Side-chain substitutions in a minibinder against a Sphingobacterium response regulator

The target was a response regulator from Sphingobacterium.

Target sequence: MKKRILIIDDKPAIGQLISIYLGNDYETHTVLSAVSAMEWLHNKNTVDLIISDYSMPEMNGFEFLMLLKGNELFKHIPIIFLSGEDSTATRIKLLENGADDFILKPFNPMELRLRINKALK

Starting binder sequence: QNEKYDVDEVLKSAEKFLRKLQKKGLDDKASELRTFIRFFTENDNPEIKQKIAKLILEFMKENQ

The predicted pose of the binder on its target:
């Protein structure tokens, strides 16, 4: 069975791009917000990895991370953040609070695939 | 499905549009397009290139 990846980005084209690139190797699902992601996860959908944008309206990536890691049902799911901000402080904050990895935008497809493979080990 | 988009023409147009976005200081839009271009150029599968070409063309149309 293919591993399942949840992709969260408020720009629909980014989710489509990642889904197109990964779709032969992984089962992908895209939502446009962290709120929608939480709804989807609570609807008993299985997920092996989350790829989430950091800068999202309403609920940002850090708030989303804290909800995931505070929930016994979801805290085990690895999560990789995508960010346009090259900030050591932001990277440290995410990693200290349980994020598995962090990728700077604009991102490279080979780097994305390698970090996915690492997170799914 | 038959090849709908000329890959070389799409890439040339996208790179020209990227320079336009950079000149206007639209950094978030430029970053998004640069990511599309990287995925487009770093994949050898013609079917995938056609799908990404469509995304690139839609992006440029929406951000004229």
């Amino acid at each position: 069975m293919k591993k399942r990846i949840l992709i969260i980005d408020d720009k629909p084209a980014i989710g489509q791009l990642i889904s197109i690139y990964l779709g032969n190797d992984y089962e992908t699902h895209t939502v446009l917000s962290a709120v929608s992601a939480m709804e989807w996860l609570h609807n008993k959908n299985t997920v092996d990895l989350i790829i989430s944008d950091y800068s999202m309206p309403e609920m940002n990536g850090f708030e989303f991370l804290m909800l995931l890691k505070g929930n016994e049902l979801f805290k085990h799911i690895p999560i990789i953040f995508l960010s346009g901000e090259d900030s050591t402080a932001t990277r440290i904050k995410l990693l200290e609070n349980g994020a598995d990895d962090f990728i700077l935008k604009p991102f490279n497809p080979m780097e994305l695939r390698l970090r996915i493979n690492k997170a799914l080990k | 499905q038959n090849e709908k988009y000329d890959v070389d023409e799409v890439l040339k147009s996208a790179e020209k549009f990227l320079r336009k976005l950079q000149k206007k200081g639209l950094d978030d839009k430029a970053s998004e397009l640069r990511t599309f271009i990287r995925f487009f150029t770093e994949n050898d599968n013609p079917e995938i290139k056609q799908k990404i070409a469509k995304l690139i063309l839609e992006f440029m149309k929406e951000n004229q």

All structures and binding outcomes here were computed predictions, and none was checked by experiment.

1. The first design introduced S31V and L55K into the starting binder, and predicted affinity was far lower. V31 sat more closely against target K105 and P106 than the serine had. L55 had rested on target Q16, L17 and I20, whereas the lysine hydrogen-bonded to Q16, kept I20 and left L17. Placing a charge beside this nonpolar patch may have been costly, though the paired substitutions could not be judged separately. The starting binder remained the incumbent, the best design so far.

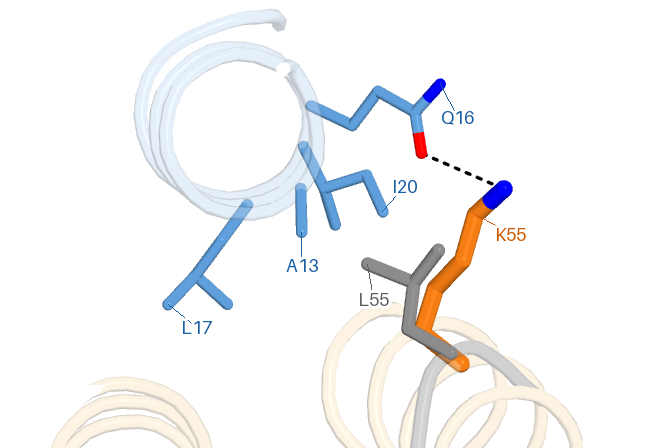
Binder substitution L55K near target A13, Q16, L17 and I20, with the old side chain in gray, the new one in orange and target residues in blue. In every panel, a dashed line is a polar contact in that particular model; some don't hold up in repeat predictions, and the text doesn't count them.

2. With F36E and R38M, the design underperformed the incumbent in silico by a wide margin. The F36 ring had covered target A13, I14 and L17, but glutamate reached only L17. M38 lay along target P106, F107 and N108 without the arginine's hydrogen bond to the P106 backbone, and binder E42 lost its hydrogen bond to target N108. Exchanging a ring for a carboxylate, which is costly to remove from water, was the likeliest liability.

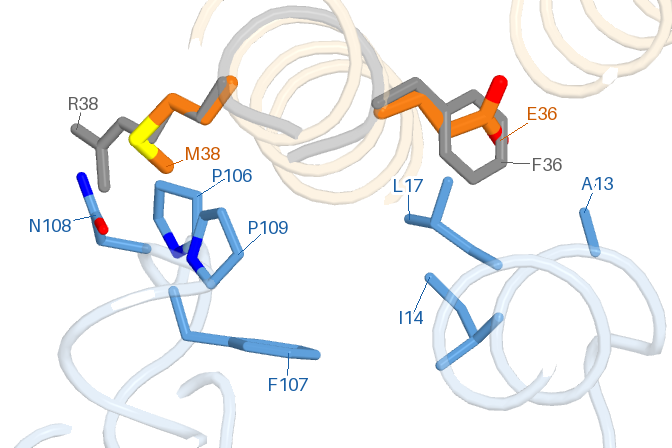
R38M and F36E shown with target A13, I14, L17 and the stretch from P106 to P109.

3. E32Y combined with I52F was expected to give a much weaker binder. In the incumbent, E32 lay against target K11 and I14, and I52 against target L17. The variant could not be placed reliably on the target, so its contacts were unknown. The larger aromatic side chains may have been hard to accommodate.

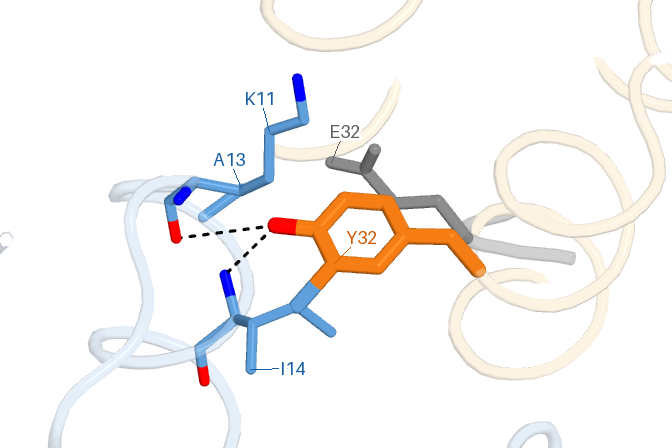
E32Y beside target K11, A13 and I14.

4. The next design carried E32P and F39I, and its predicted affinity fell steeply. F39 had spanned target L17, Y21, F107 and P109, bridging a helix and the neighboring loop region. No dependable binding arrangement emerged for the variant. Proline could have distorted the binder's second helix, and isoleucine could have filled the ring's space poorly.

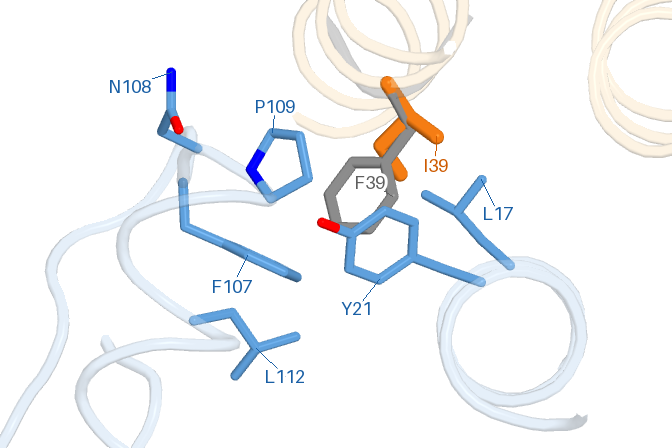
F39I laid onto the earlier design's pose, among target L17, Y21, F107 and P109.

5. I48V and K51I, both in the binder's third helix, were together expected to hurt greatly. I48 had only grazed target I20 and N24, while K51 had leaned on I20. The model was too uncertain to say where the replacements sat, so contacts did not explain the loss.

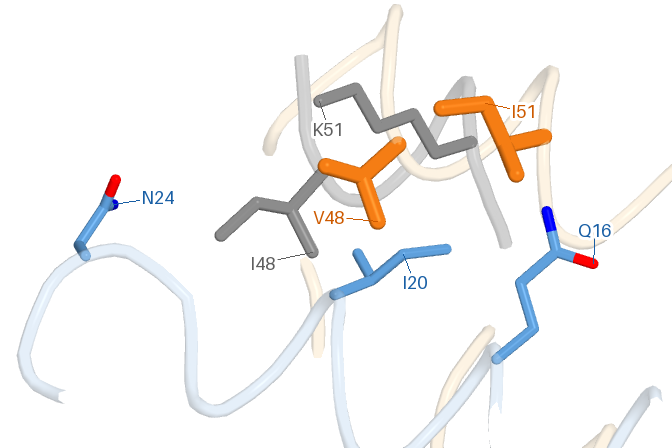
K51I and I48V with target Q16, I20 and N24.

6. A design with E32D and I52T underperformed in silico. The shorter D32 kept target I14 but left K11 and formed a salt bridge with target K105. T52 exchanged the isoleucine's contact with target L17 for a hydrogen bond to target Y21. Binder T35 also lost its hydrogen bond to the backbone of target F107. The new polar interactions apparently did not repay what was given up, and the starting binder stayed in place.

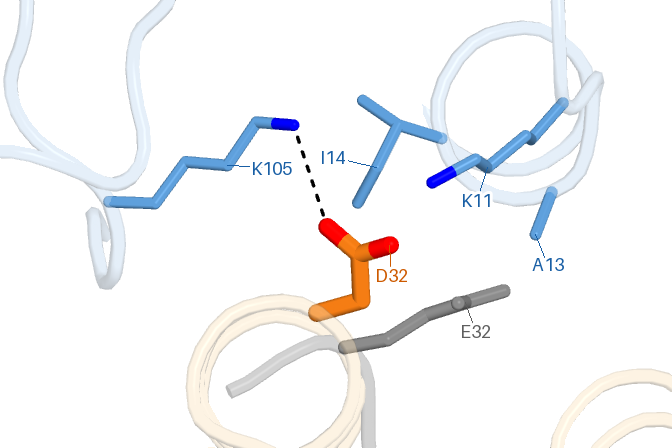
E32D near target K11, I14 and K105.

7. Predicted affinity was much lower with T35Y and R38W. Y35 retained the threonine's hydrogen bond to the backbone of target F107 and extended onto target I14 and P106. W38 spread from target P106 to P109 but lacked the arginine's hydrogen bond, and the bond between binder E42 and target N108 disappeared. Broader contact thus brought no benefit, perhaps because the bulky rings fitted awkwardly against the loop.

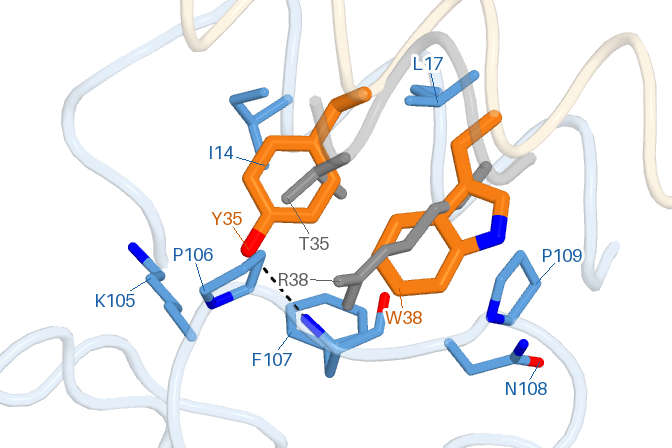
T35Y and R38W alongside target I14, P106, F107, N108 and P109.

8. S31A and L55H produced what was expected to be a far weaker binder. S31 had been at the fringe of target K105 and P106, while L55 had lain across target Q16, L17 and I20. The variant had no trustworthy placement. As with lysine in design 1, a more polar residue at binder position 55 may have suited that patch poorly.

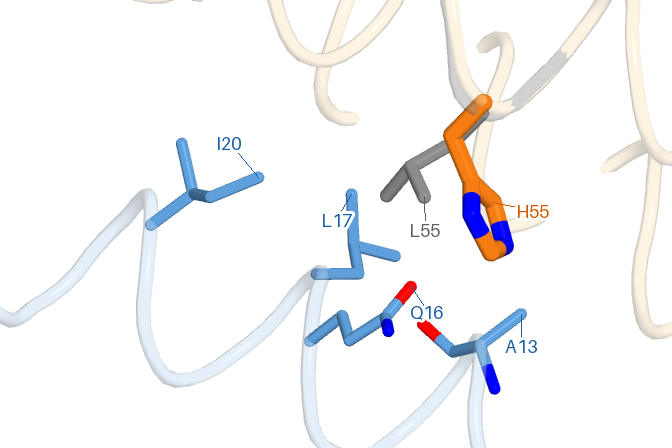
L55H superimposed on the earlier design's pose, with target A13, Q16, L17 and I20.

9. With R38I and N43V, the design outperformed the incumbent in silico. I38 gave up the arginine's hydrogen bond to the backbone of target P106 and settled against target N108. In a binder loop, V43 made firm contact with target Y21, which the asparagine had only brushed. Binder T35 gained contact with P106, and binder F39 with N108. The added nonpolar contact plausibly outweighed the lost polar bonds. Binder E42 again lost its hydrogen bond to N108, which suggested that this loss alone had not accounted for designs 2 and 7. This design became the incumbent, and both substitutions were carried forward.

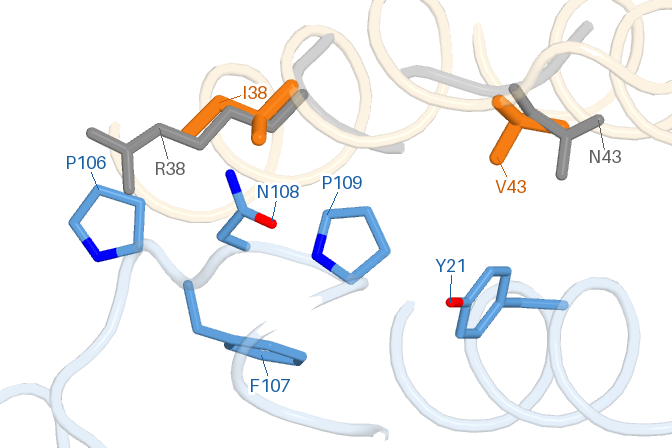
R38I and N43V with target Y21, P106, N108 and P109.

10. Adding R34V and F39M to the new incumbent lowered predicted affinity sharply. V34 touched target P106 as the arginine had. M39 still reached target L17, Y21, F107 and P109, losing only N108. Such small changes explained little, although a flexible methionine might have filled the site less snugly than a rigid, flat ring.

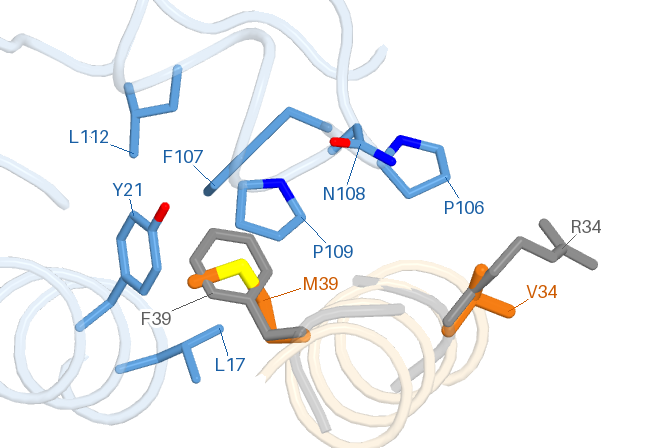
F39M and R34V amid target L17, Y21, P106, F107 and P109.

11. The pair R34Y and I52Y was expected to hurt severely. Y34 stayed on target P106. Where I52 had simply touched target L17, Y52 contacted L17 and I20 and hydrogen-bonded to the target backbone at L17 and Y21. Meanwhile binder V43 came away from Y21, and binder F39 from target N108. The longer side chain may have made its bonds at the expense of its neighbors' fit.

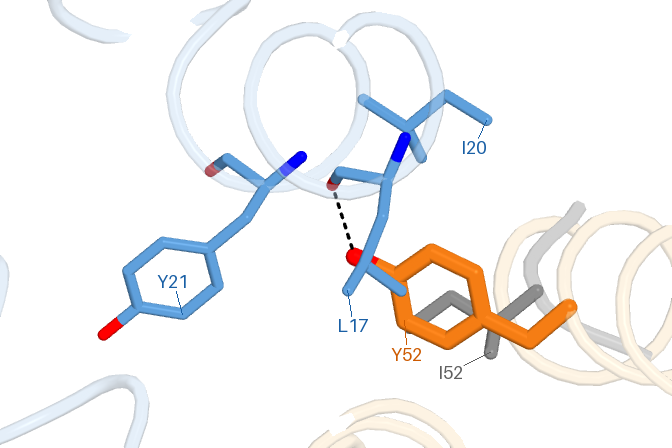
I52Y next to target L17, I20 and Y21.

12. A design bearing F36Y and N45Y fell far short of the incumbent in silico. Y36 met target A13, I14 and L17, just as phenylalanine had. In the binder loop, N45 had skimmed target N24, and Y45 made no consistent contact. The contacts left the drop unexplained, but one possibility was the cost of holding a hydroxyl group against a nonpolar surface without a bonding partner.

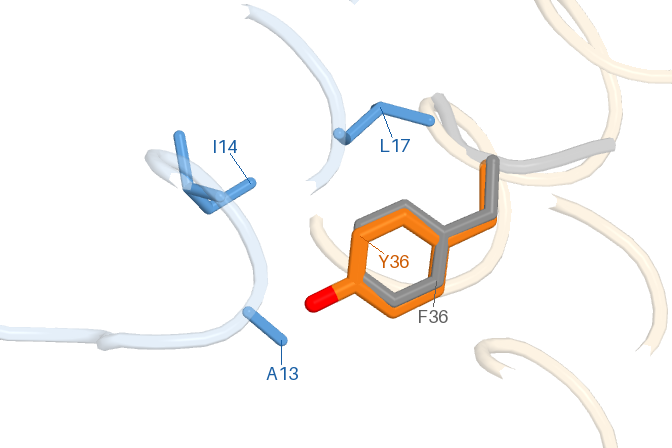
F36Y facing target A13, I14 and L17.

13. I38L and L55F came next, with much lower predicted affinity. Unlike I38, which rested on target N108, L38 made only glancing contact with the stretch from P106 to P109. F55 covered target I20 as well as A13, Q16 and L17, which the leucine touched in this incumbent. Elsewhere, binder E32 lost target K11 and binder F39 lost N108. Both substitutions preserved nonpolar character, so shape was the more probable problem.

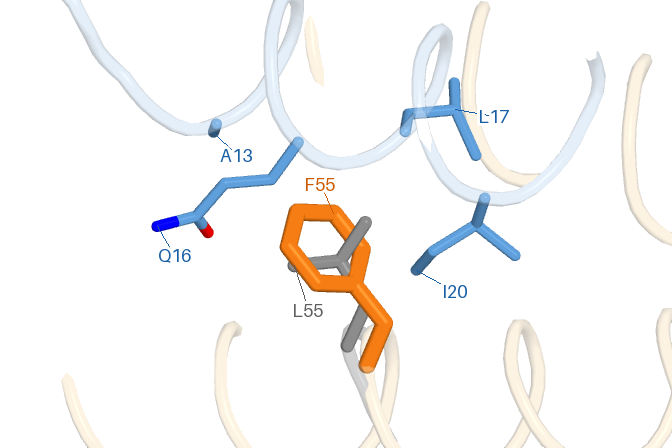
L55F against target A13, Q16, L17 and I20.

14. Combining E32Y with F39E was expected to weaken binding drastically. No reliable complex was obtained, so the new contacts could not be read. F39 had occupied the largely nonpolar site formed by target L17, Y21, F107 and P109, an unlikely home for a carboxylate. E32Y had also featured in design 3, which was similarly hard to place, and may have contributed.

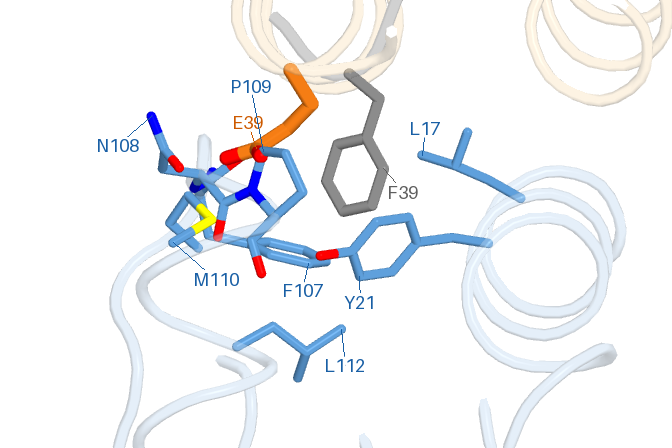
F39E laid over the earlier design's pose, surrounded by target L17, Y21, F107, P109 and L112.

15. E32Q and T35L gave a design expected to be a stronger binder than the incumbent. Q32 kept the glutamate's contacts with target K11 and I14, suggesting that a negative charge was unnecessary there. L35 held on to target P106 and F107 and also reached target L17. Binder I38 shifted from target N108 to P106, and binder F39 lost contact with N108. Leucine probably extended the nonpolar cluster around L17, and it generally suits a helix better than threonine, but its share of the gain was not isolated. Both substitutions joined R38I and N43V in the new incumbent.

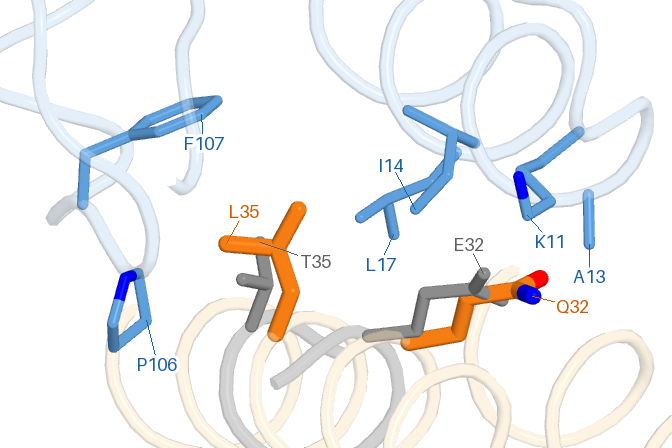
T35L and E32Q with target K11, I14, L17, P106 and F107.

16. The design with F39I and E42S heavily underperformed in silico. I39 touched target L17, Y21, F107 and P109, as phenylalanine had, and S42 kept the glutamate's contact with P109. Binder L35 gained target I14, while binder L55 lost target A13. These shifts hardly accounted for the result. A smaller side chain can touch the same neighbors while leaving gaps, which may have happened at position 39.

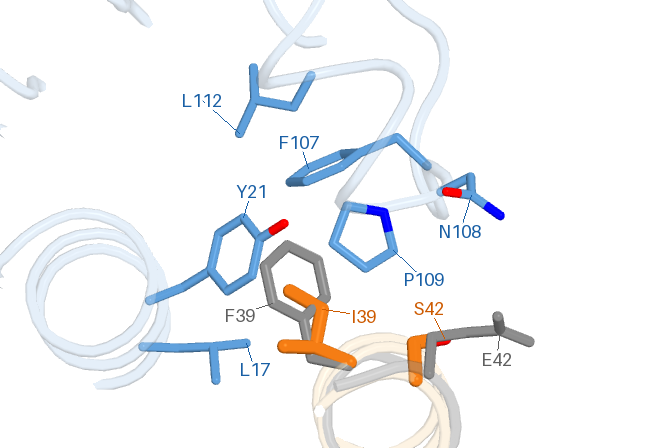
F39I and E42S near target L17, Y21, F107 and P109.

17. Predicted affinity was lower with V43M and I48K. M43 remained on target Y21. I48 had been at the very edge of the interface, whereas K48 lay against target I20 and hydrogen-bonded to the backbone of I20 and Y21. Binder I52 gained contact with I20, and binder L55 lost it. Holding long, flexible side chains still and drawing a lysine out of water may have cost more than the new bonds returned. The incumbent was retained.

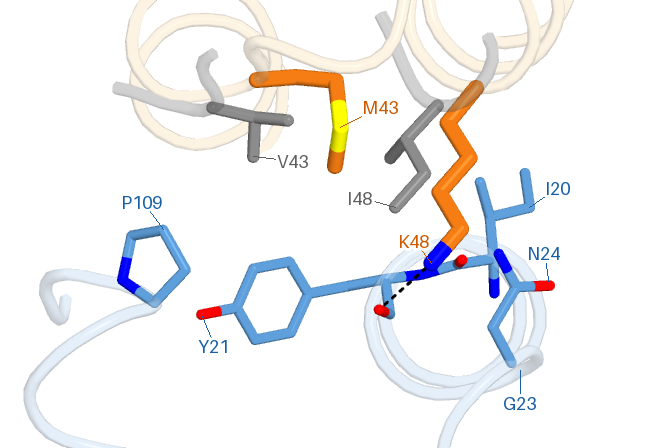
I48K and V43M beside target I20, Y21 and N24.

18. Together, L35Y and F39S were expected to hurt substantially. L35 and F39 had both contacted target L17 and F107, and the variant's position on the target was uncertain. Serine would have left most of the ring's space empty, and tyrosine at position 35 had already appeared in the much weaker predicted binder of design 7. Neither substitution was kept.

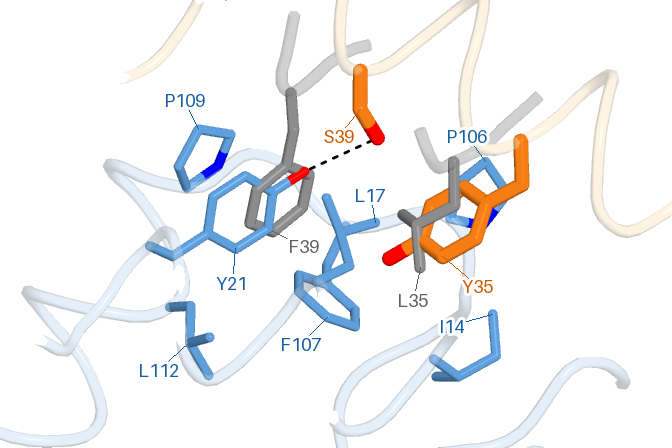
L35Y and F39S among target L17, Y21, P106, F107 and P109.

The best design overall was design 15, which carried E32Q, T35L, R38I and N43V and far outperformed the starting binder in silico.

Final binder sequence: QNEKYDVDEVLKSAEKFLRKLQKKGLDDKASQLRLFIIFFTEVDNPEIKQKIAKLILEFMKENQ

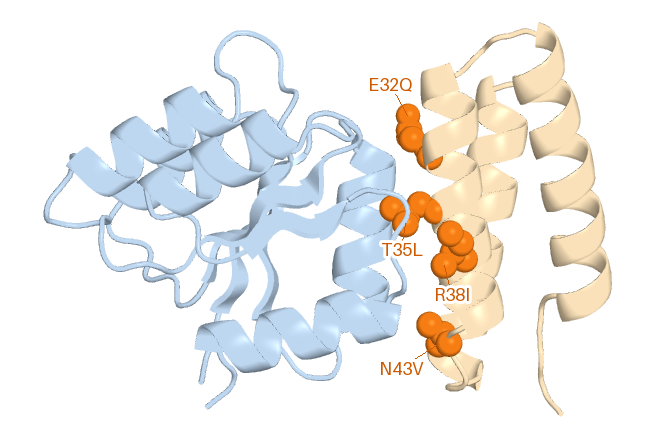
The whole final complex, with the target in pale blue, the binder in pale orange and the side chains that differ from the start as orange spheres.

Against this target, the predictions favored a closely fitted nonpolar face covering the target helix from A13 to Y21 and the adjacent stretch from P106 to P109. Target L17 was the hub, contacted by binder L35, F36, F39, I52 and L55. The preferred residues were phenylalanine at 36 and 39, leucine at 35 and 55, and isoleucine at 52. Every design that replaced F36, F39, I52 or L55 had lower predicted affinity, although substitutions always came in pairs, so each individual preference remained an inference.

Around that core, the predictions favored compact, beta-branched side chains at binder positions 38 and 43, with isoleucine by target P106 and valine on target Y21. Polar residues served at the rim, where binder Q32 met target K11 and I14, binder E42 met target P109, and binder K51 met target I20. The predictions argued against charged or small polar residues in the core, new aromatic rings at binder positions 32, 35, 38, 52 and 55, and proline in the second helix. Extra hydrogen bonds or wider contact did not by themselves raise predicted affinity, and nonpolar side chains of suitable size and shape appeared to matter more.